# A nanobody against a DUF211 domain, one side chain at a time

The chemical problem at this site is one of mixed company. Lysines, with long greasy stems and charged tips, sit on helices alongside leucine and alanine, while the neighbouring loops offer backbone groups and small polar side chains. A binder has to cover the hydrocarbon and find partners for the polar atoms, all in the same small space.

Our target is a DUF211 domain-containing protein from a Micrarchaeota archaeon: MTTIRRLVLDVMIPLNVPSSELALKLSKLTGVDGVDLLVTEVEHRIEKAKITMEGENINLDAVRTLLDKTGASLQGVDRITCGKRVVG

We start from this nanobody, 125 residues long: QVQLVESGGGVVQPGRSLRLSCAASGSTSDINVMGWYRQAPGKQRELVASIDSLLDYINYADSVKGRFTISRDNSKNTMYLQMNSLKPEDTAVYYCYASDKIGLEPISESDVDYWGQGTQVTVSS

Folding the sequences together gives this model.
């Protein structure tokens, strides 16, 4: 079965949501082996981040649901890598 | 460290109901998923129901949908399984479990962090 192996996400994180806690929670998602969160822009009330996730079977719906529940906003998906091998 | 204690098992006639409880104690703040597995004699352990409190998502095995209801009381750190319309094939040892994993799918048995000791449910004529 072909699965999502890597995601690169653009996310806006409000000040009251610690980015370290968000990264840790994302790493707890089933099928995720690792999470890298890079803050790309800091504004008065939000941080913009590029989140890279890697794993054997990443469920994008679960990622979206977790972001919504924590108060972060998914702005876009810059990369999706599927299959048996991570390309790029 | 988390400890899980099940209660509510017993022997009942087909068509009757039981309510299982699983009380969690210890370092429960990292627990996101709780649920129930069961193992009948001579069979592999199978998922019955799970509840993900962070994503507000509940899963049921097809064999129990419409008959069993899982719920969780976060103020008491207790999970419940209401089992209605019990059938002989529901006879098994029921195990409470907990995990710090998160997901919209049932977690695999290998992802379980904590197991209860199990409680016997017997549905006999």
């Amino acid at each position: 079965m072909t699965t999502i192996r890597r995601l690169v996400l653009d996310v806006m994180i409000p000040l009251n949501v610690p980015s370290s806690e968000l990264a840790l929670k994302l790493s707890k998602l089933t099928g995720v082996d690792g999470v890298d969160l890079l803050v790309t822009e800091v504004e008065h009330r939000i941080e913009k981040a590029k989140i890279t996730m890697e794993g054997e079977n990443i469920n994008l719906d679960a990622v979206r649901t977790l972001l919504d529940k924590t108060g972060a906003s998914l702005q876009g998906v810059d990369r999706i890598t599927c299959g048996k091998r991570v390309v790029g | 460290q988390v400890q899980l204690v099940e209660s509510g098992g017993g022997v009942v006639q087909p068509g009757r109901s039981l309510r299982l409880s699983c009380a969690a104690s210890g370092s429960t703040s990292d627990i996101n998923v709780m649920g129930w597995y069961r193992q009948a004699p001579g069979k592999q352990r199978e998922l019955v129901a799970s509840i993900d409190s962070l994503l507000d998502y509940i899963n049921y095995a097809d064999s129990v949908k419409g008959r069993f209801t899982i719920s969780r009381d976060n103020s008491k750190n207790t999970m419940y399984l209401q089992m209605n319309s019990l059938k002989p094939e529901d006879t098994a040892v029921y195990y409470c479990y907990a995990s710090d994993k998160i997901g919209l799918e049932p977690i695999s048995e290998s992802d379980v962090d904590y197991w209860g000791q199990g409680t016997q449910v017997t549905v006999s004529s």

Numbering runs sequentially along each chain, with no antibody scheme. Every structure here is computed, and the effect of each mutation is inferred from those predictions rather than measured.

At the outset, the binder's CDR2 lies against the helices. Its L54 meets target K25 and L66, its L55 meets target T65 and L66, and its D56 forms a salt bridge with target K69. In CDR3, binder D100 pairs with target K28, and binder L104 rests on target D61 and A62. Binder I102 leans on target K28 and L29 while hydrogen bonding, backbone to backbone, with target K28 and T30.

Each design carries one mutation to the best sequence so far, which we call the parent. Mutations are always in the binder.

## Around the target's lysines

We begin with I102W in CDR3, and the predicted result is a loss of binding relative to the parent. Isoleucine fits against target K28 and L29, with its backbone bonded to the target's. With tryptophan, the nanobody has no reliable placement, so we have no new contacts to read. Perhaps the double ring is hard to accommodate so close to the target's main chain.

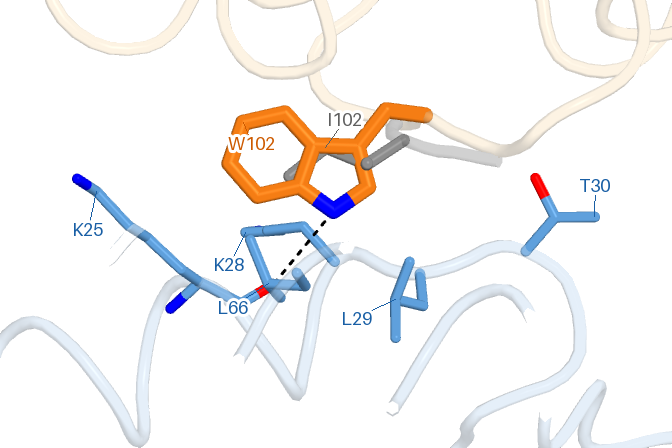
I102W near target K25, K28, L29, T30 and L66, with the old side chain in gray, the new one in orange and target residues in blue. The close-ups each come from a single predicted structure, whose polar contacts are dashed; a bond that most other predictions lack is treated as absent in the text.

What D56S in CDR2 produces is tighter predicted binding. Aspartate lies against target K69 and forms a salt bridge, whereas serine simply makes a hydrogen bond to it. Why might that trade pay? An exposed ion pair often earns little once both charges have shed water, and a small hydroxyl may meet the lysine more cheaply. We carry D56S forward as the parent.

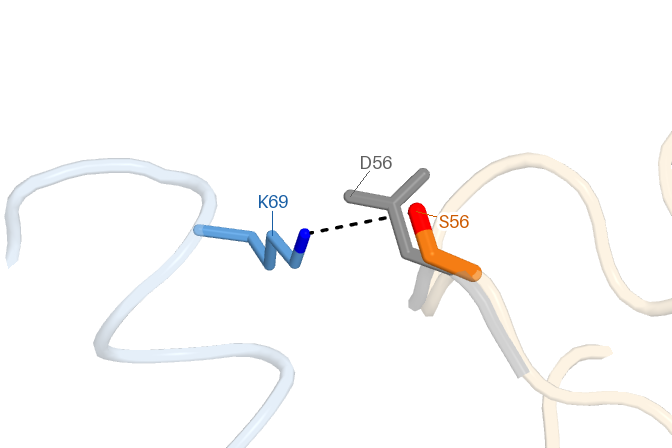
D56S beside target K69.

The computed affinity conferred by D100E, in CDR3, about equals the parent's. In this parent, the aspartate rests on target K28 without the salt bridge we saw at the start. The longer glutamate makes that bridge, and binder L54 picks up contact with target K25. Neither brings a clear benefit, so we keep aspartate.

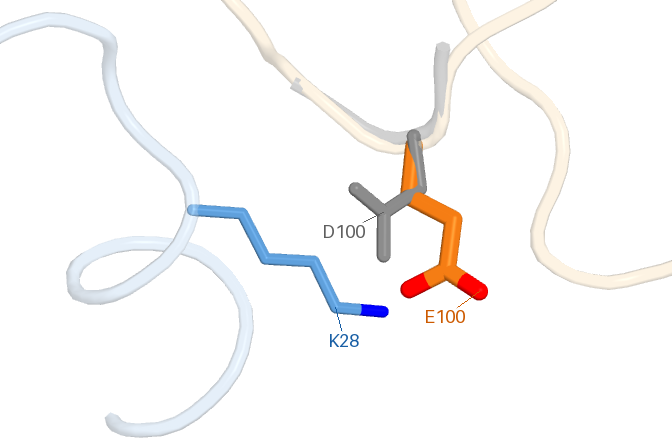
D100E beside target K28.

Here we examine I102W again, now alongside S56, and predicted binding is greatly diminished. The parent's isoleucine contacts target K25, K28 and L29. Tryptophan keeps the backbone bonds and the packing on K28 and L29, reaches target L66, and swaps packing on K25 for a hydrogen bond to its backbone.

But look over at CDR2. Binder L54 loses target L66, and binder L55 leaves target T65 and picks up K69. The ring appears to make room for itself at its neighbours' expense.

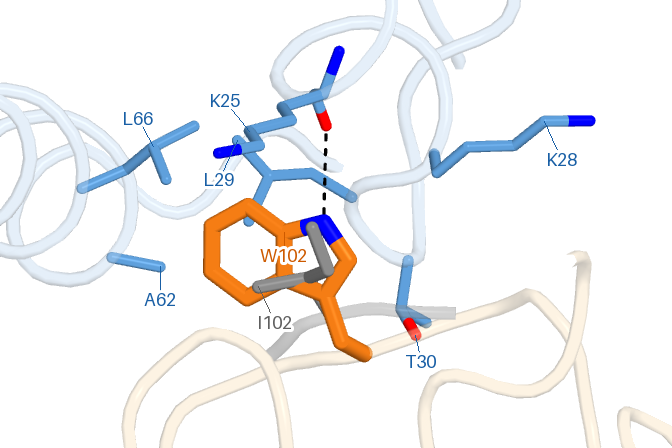
I102W among target K25, K28, L29, T30, A62 and L66.

All told, the S56F variant is predicted to bind more weakly than the parent. Serine's hydrogen bond to target K69 gives way to a phenyl ring lying against the lysine. Taken with the aspartate, this suggests that a small, neutral, polar group suits this CDR2 position better than either a charge or a large greasy surface.

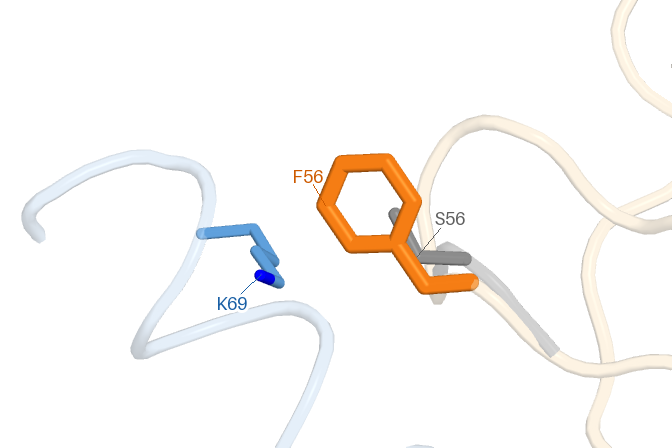
S56F beside target K69.

As a variant of the parent, D100K is a weaker binder in the prediction. Aspartate sits against target K28, while the new lysine only grazes it. We have put two positive charges near each other, and repulsion is a reasonable reading, particularly as both acids are tolerated here.

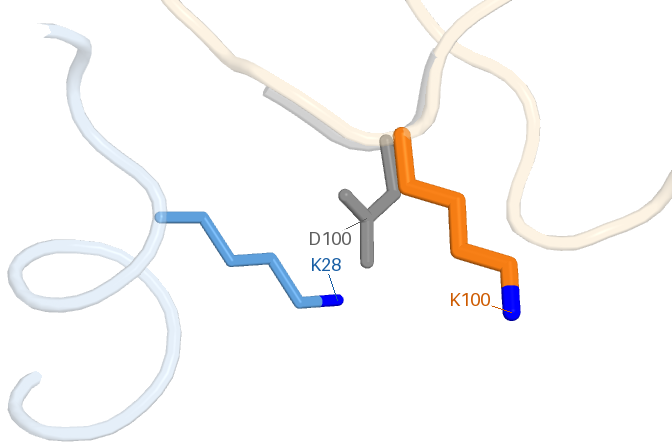
D100K beside target K28.

## The target's loops and the helical face beside them

We turn to E105L in CDR3, and the result is a large predicted loss. The parent's glutamate hydrogen bonds to N59 in a target loop. Leucine has no polar atoms in its side chain, and the variant finds no dependable binding position. Losing that bond may contribute, though losing the charge could also change how CDR3 sits.

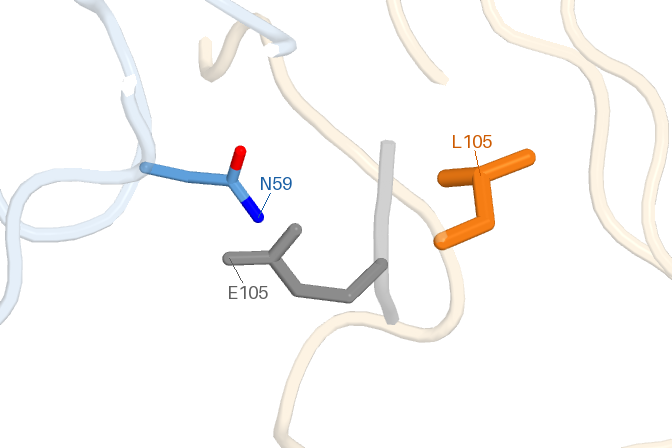
E105L beside target N59.

What L55I in CDR2 produces is much weaker predicted binding. Leucine lies across T65 and L66 on a target helix, and with isoleucine the arrangement of the complex becomes uncertain. These two side chains have exactly the same atoms, but isoleucine branches right next to the backbone. So shape seems to matter here, beyond greasiness.

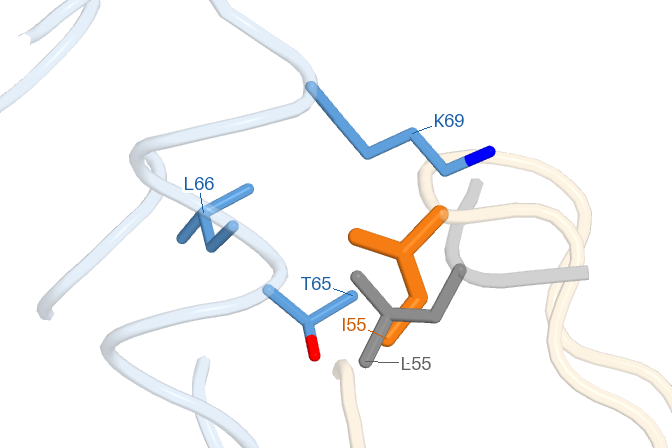
L55I near target T65, L66 and K69.

The computed affinity conferred by L55V trails the parent's by a wide margin. In place of leucine's contacts with target T65 and L66, we again get no trustworthy complex. Valine shares isoleucine's early branch and is a carbon smaller, which fits the idea that this spot needs leucine's fork farther out from the backbone.

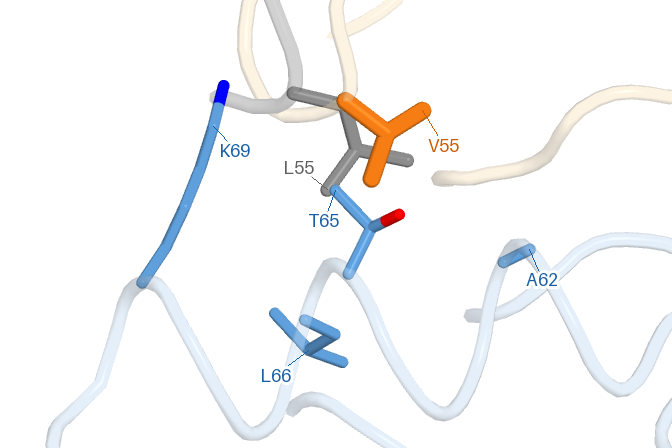
L55V near target A62, T65, L66 and K69.

Here we examine G103D in CDR3, and predicted binding is diminished. Glycine just brushes target T30, whereas aspartate both packs against it and hydrogen bonds to it. Those added contacts don't explain a loss. One possibility is that the binder's loop needs backbone angles that come easily only to glycine.

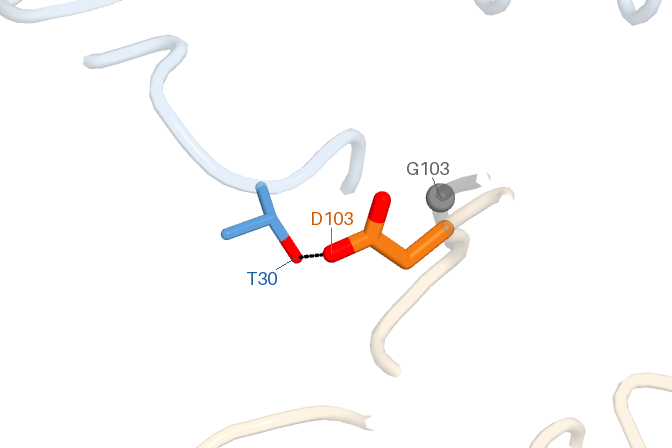
G103D beside target T30.

All told, the I102P variant is predicted to bind far more weakly. The parent uses this residue twice over, with its side chain on target K25, K28 and L29 and its backbone bonded to target K28 and T30. Proline has no amide hydrogen to donate, and its ring constrains the chain. Either could upset that pairing, and no convincing complex emerges.

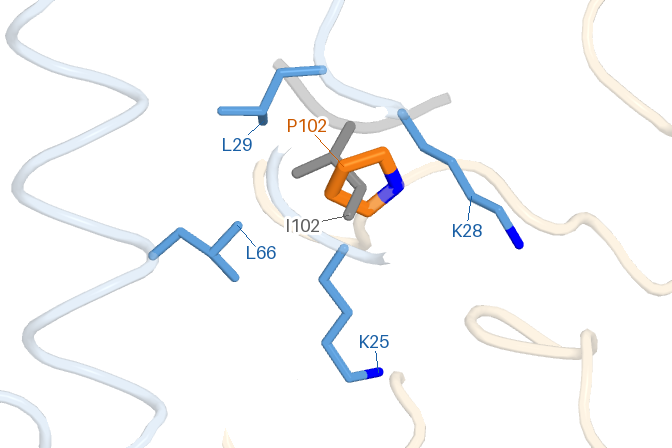
I102P near target K25, K28, L29 and L66.

As a variant of the parent, G103R is predicted to be a much weaker binder. Where glycine makes only glancing contact with target T30, arginine leaves the docking unresolved. An acid and a base have now both lost ground here, which points toward a need for smallness or flexibility more than for a particular charge.

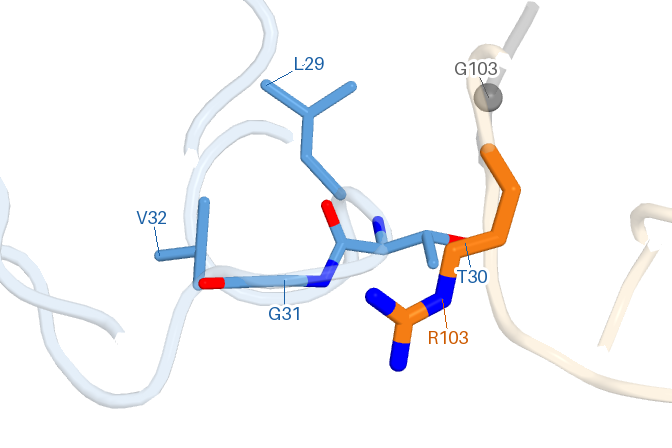
G103R laid onto the parent's pose, near target L29, T30, G31 and V32.

## The surface around target K28

With D100L, the result is a large predicted loss relative to the parent. You might expect leucine to take aspartate's place against the stem of target K28, but the nanobody no longer settles into a credible position. The two acids fare best here, so negative charge probably helps. Repulsion can't be the whole story, though, since neutral leucine costs more than lysine does.

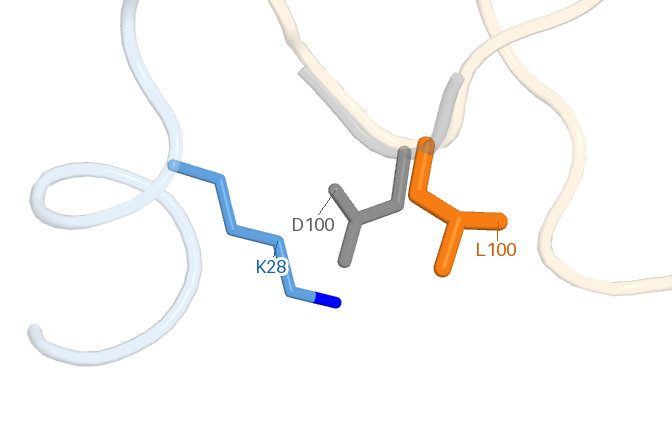
D100L beside target K28.

What I102L produces is far weaker predicted binding. Leucine keeps isoleucine's contacts with target K25, K28 and L29, keeps the backbone hydrogen bonds, and even adds target L66. Nothing in those contacts accounts for the drop. Isoleucine's early branch favors an extended backbone, and we might infer that it steadies the pairing in a way that leucine, tryptophan and proline do not.

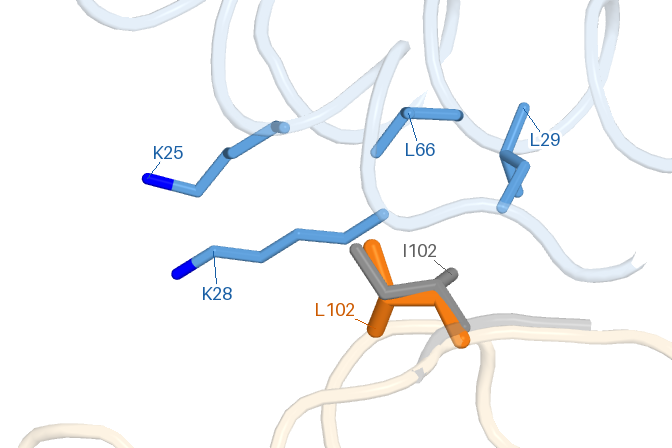
I102L among target K25, K28, L29 and L66.

The computed affinity conferred by D30E, in the binder's CDR1, is about level with the parent's. Aspartate only skims target K28, and glutamate makes no persistent contact with the target. This position seems peripheral, at least for an exchange of one acid for another, and the parent stays as it is.

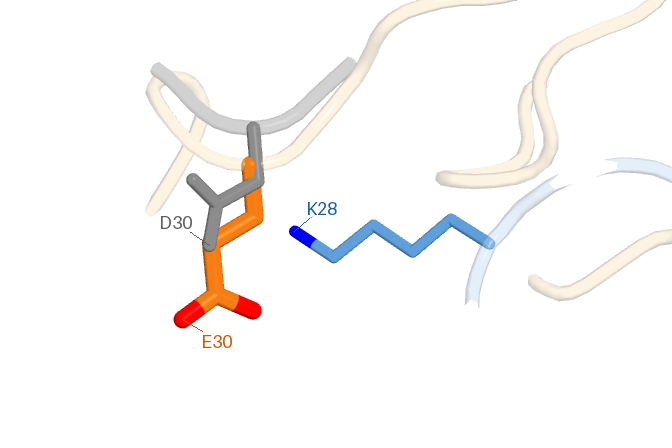
Binder mutation D30E near target K28.

## Where CDR2 and CDR3 meet the target

Here we examine L55Q, and predicted binding is sharply diminished. Leucine's packing on target T65 and L66 gives way to a complex with no well-defined arrangement. Glutamine has the reach and lacks the early branch, but it ends in a polar amide. The position apparently needs a nonpolar tip as well as the appropriate shape.

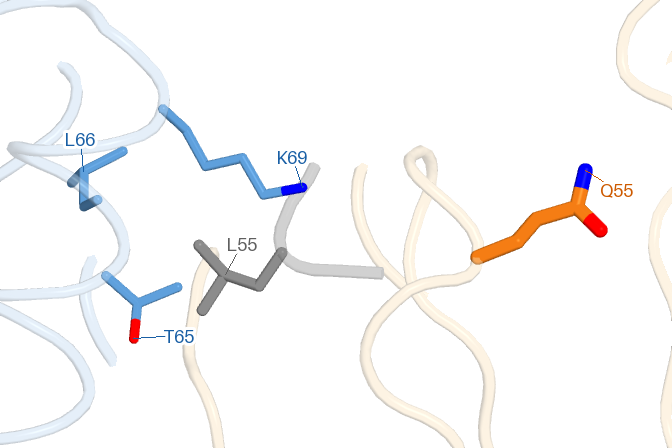
L55Q laid onto the parent's pose, near target T65, L66 and K69.

All told, the I107F variant is predicted to bind far more strongly. Yet this CDR3 residue hardly touches target T30, either before or after. The changes lie elsewhere. Binder Y57 now packs on target T65 and hydrogen bonds to it, binder K101 settles on target T30, and binder L104 lets go of target D61 and A62.

The ring's own target contact can't explain that gain. It plausibly reshapes or braces CDR3, letting the nanobody seat itself differently. I107F joins D56S in the new parent.

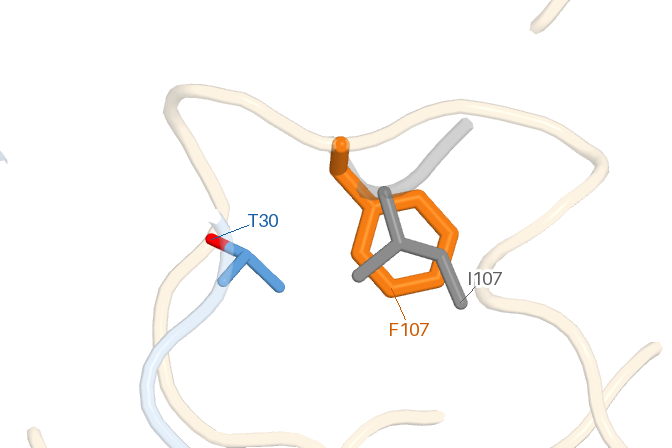
I107F near target T30.

As a variant of this new parent, L55Q is once more a far weaker binder in the prediction. The leucine now covers target A62 as well as T65 and L66, and with glutamine no reliable placement is found. The gain in CDR3 evidently does not make up for a polar group on this patch.

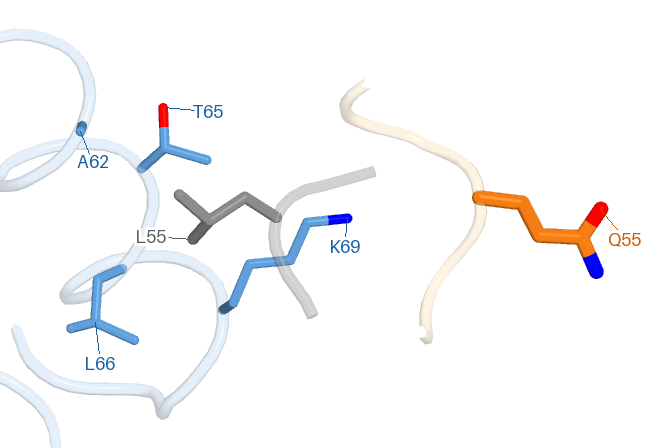
L55Q laid onto the pose of the I107F parent, near target A62, T65, L66 and K69.

## The interface as a whole

Our best design carries D56S and I107F. Its interface is confidently modelled, and it is predicted to bind far better than the starting nanobody.

Here is its sequence: QVQLVESGGGVVQPGRSLRLSCAASGSTSDINVMGWYRQAPGKQRELVASIDSLLSYINYADSVKGRFTISRDNSKNTMYLQMNSLKPEDTAVYYCYASDKIGLEPFSESDVDYWGQGTQVTVSS

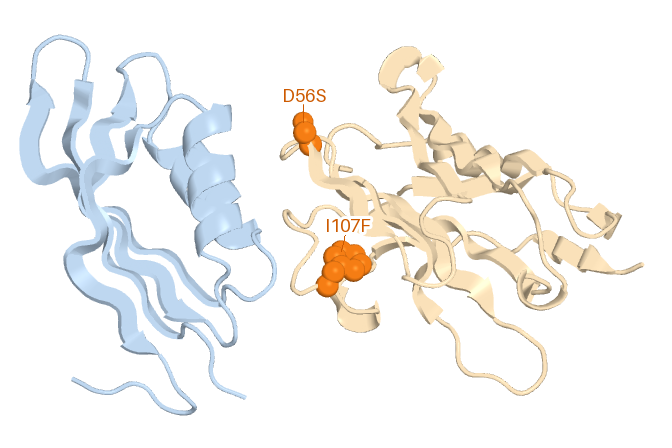
The whole final complex, with the target in pale blue, the binder in pale orange and the side chains that differ from the start as orange spheres.

So what does this target want? The predictions favor two closely fitted hydrophobic residues. One is leucine at binder position 55, over target A62, T65 and L66. The other is isoleucine at binder position 102, against target K25, K28, L29 and L66, with its backbone paired to K28 and T30. Even exchanging leucine and isoleucine is heavily penalized at both.

Around them, the predictions favor a small hydroxyl at binder position 56 for target K69, and an acid at 100 for target K28. They keep glycine at 103 and prefer glutamate to leucine at 105, near target N59. At 107 they favor phenylalanine, which seems to act indirectly. Binder L54, Y57, K101 and P106 also contact the target in the best design, but their side-chain preferences are untested.

What the predictions discourage is early branching or a polar tip at 55, tryptophan or proline at 102, a phenyl ring at 56, lysine or leucine at 100, and a charged side chain of either sign at 103. Be wary, too, of adding contacts for their own sake, because on this surface a residue can touch more of the target while predicted binding gets weaker.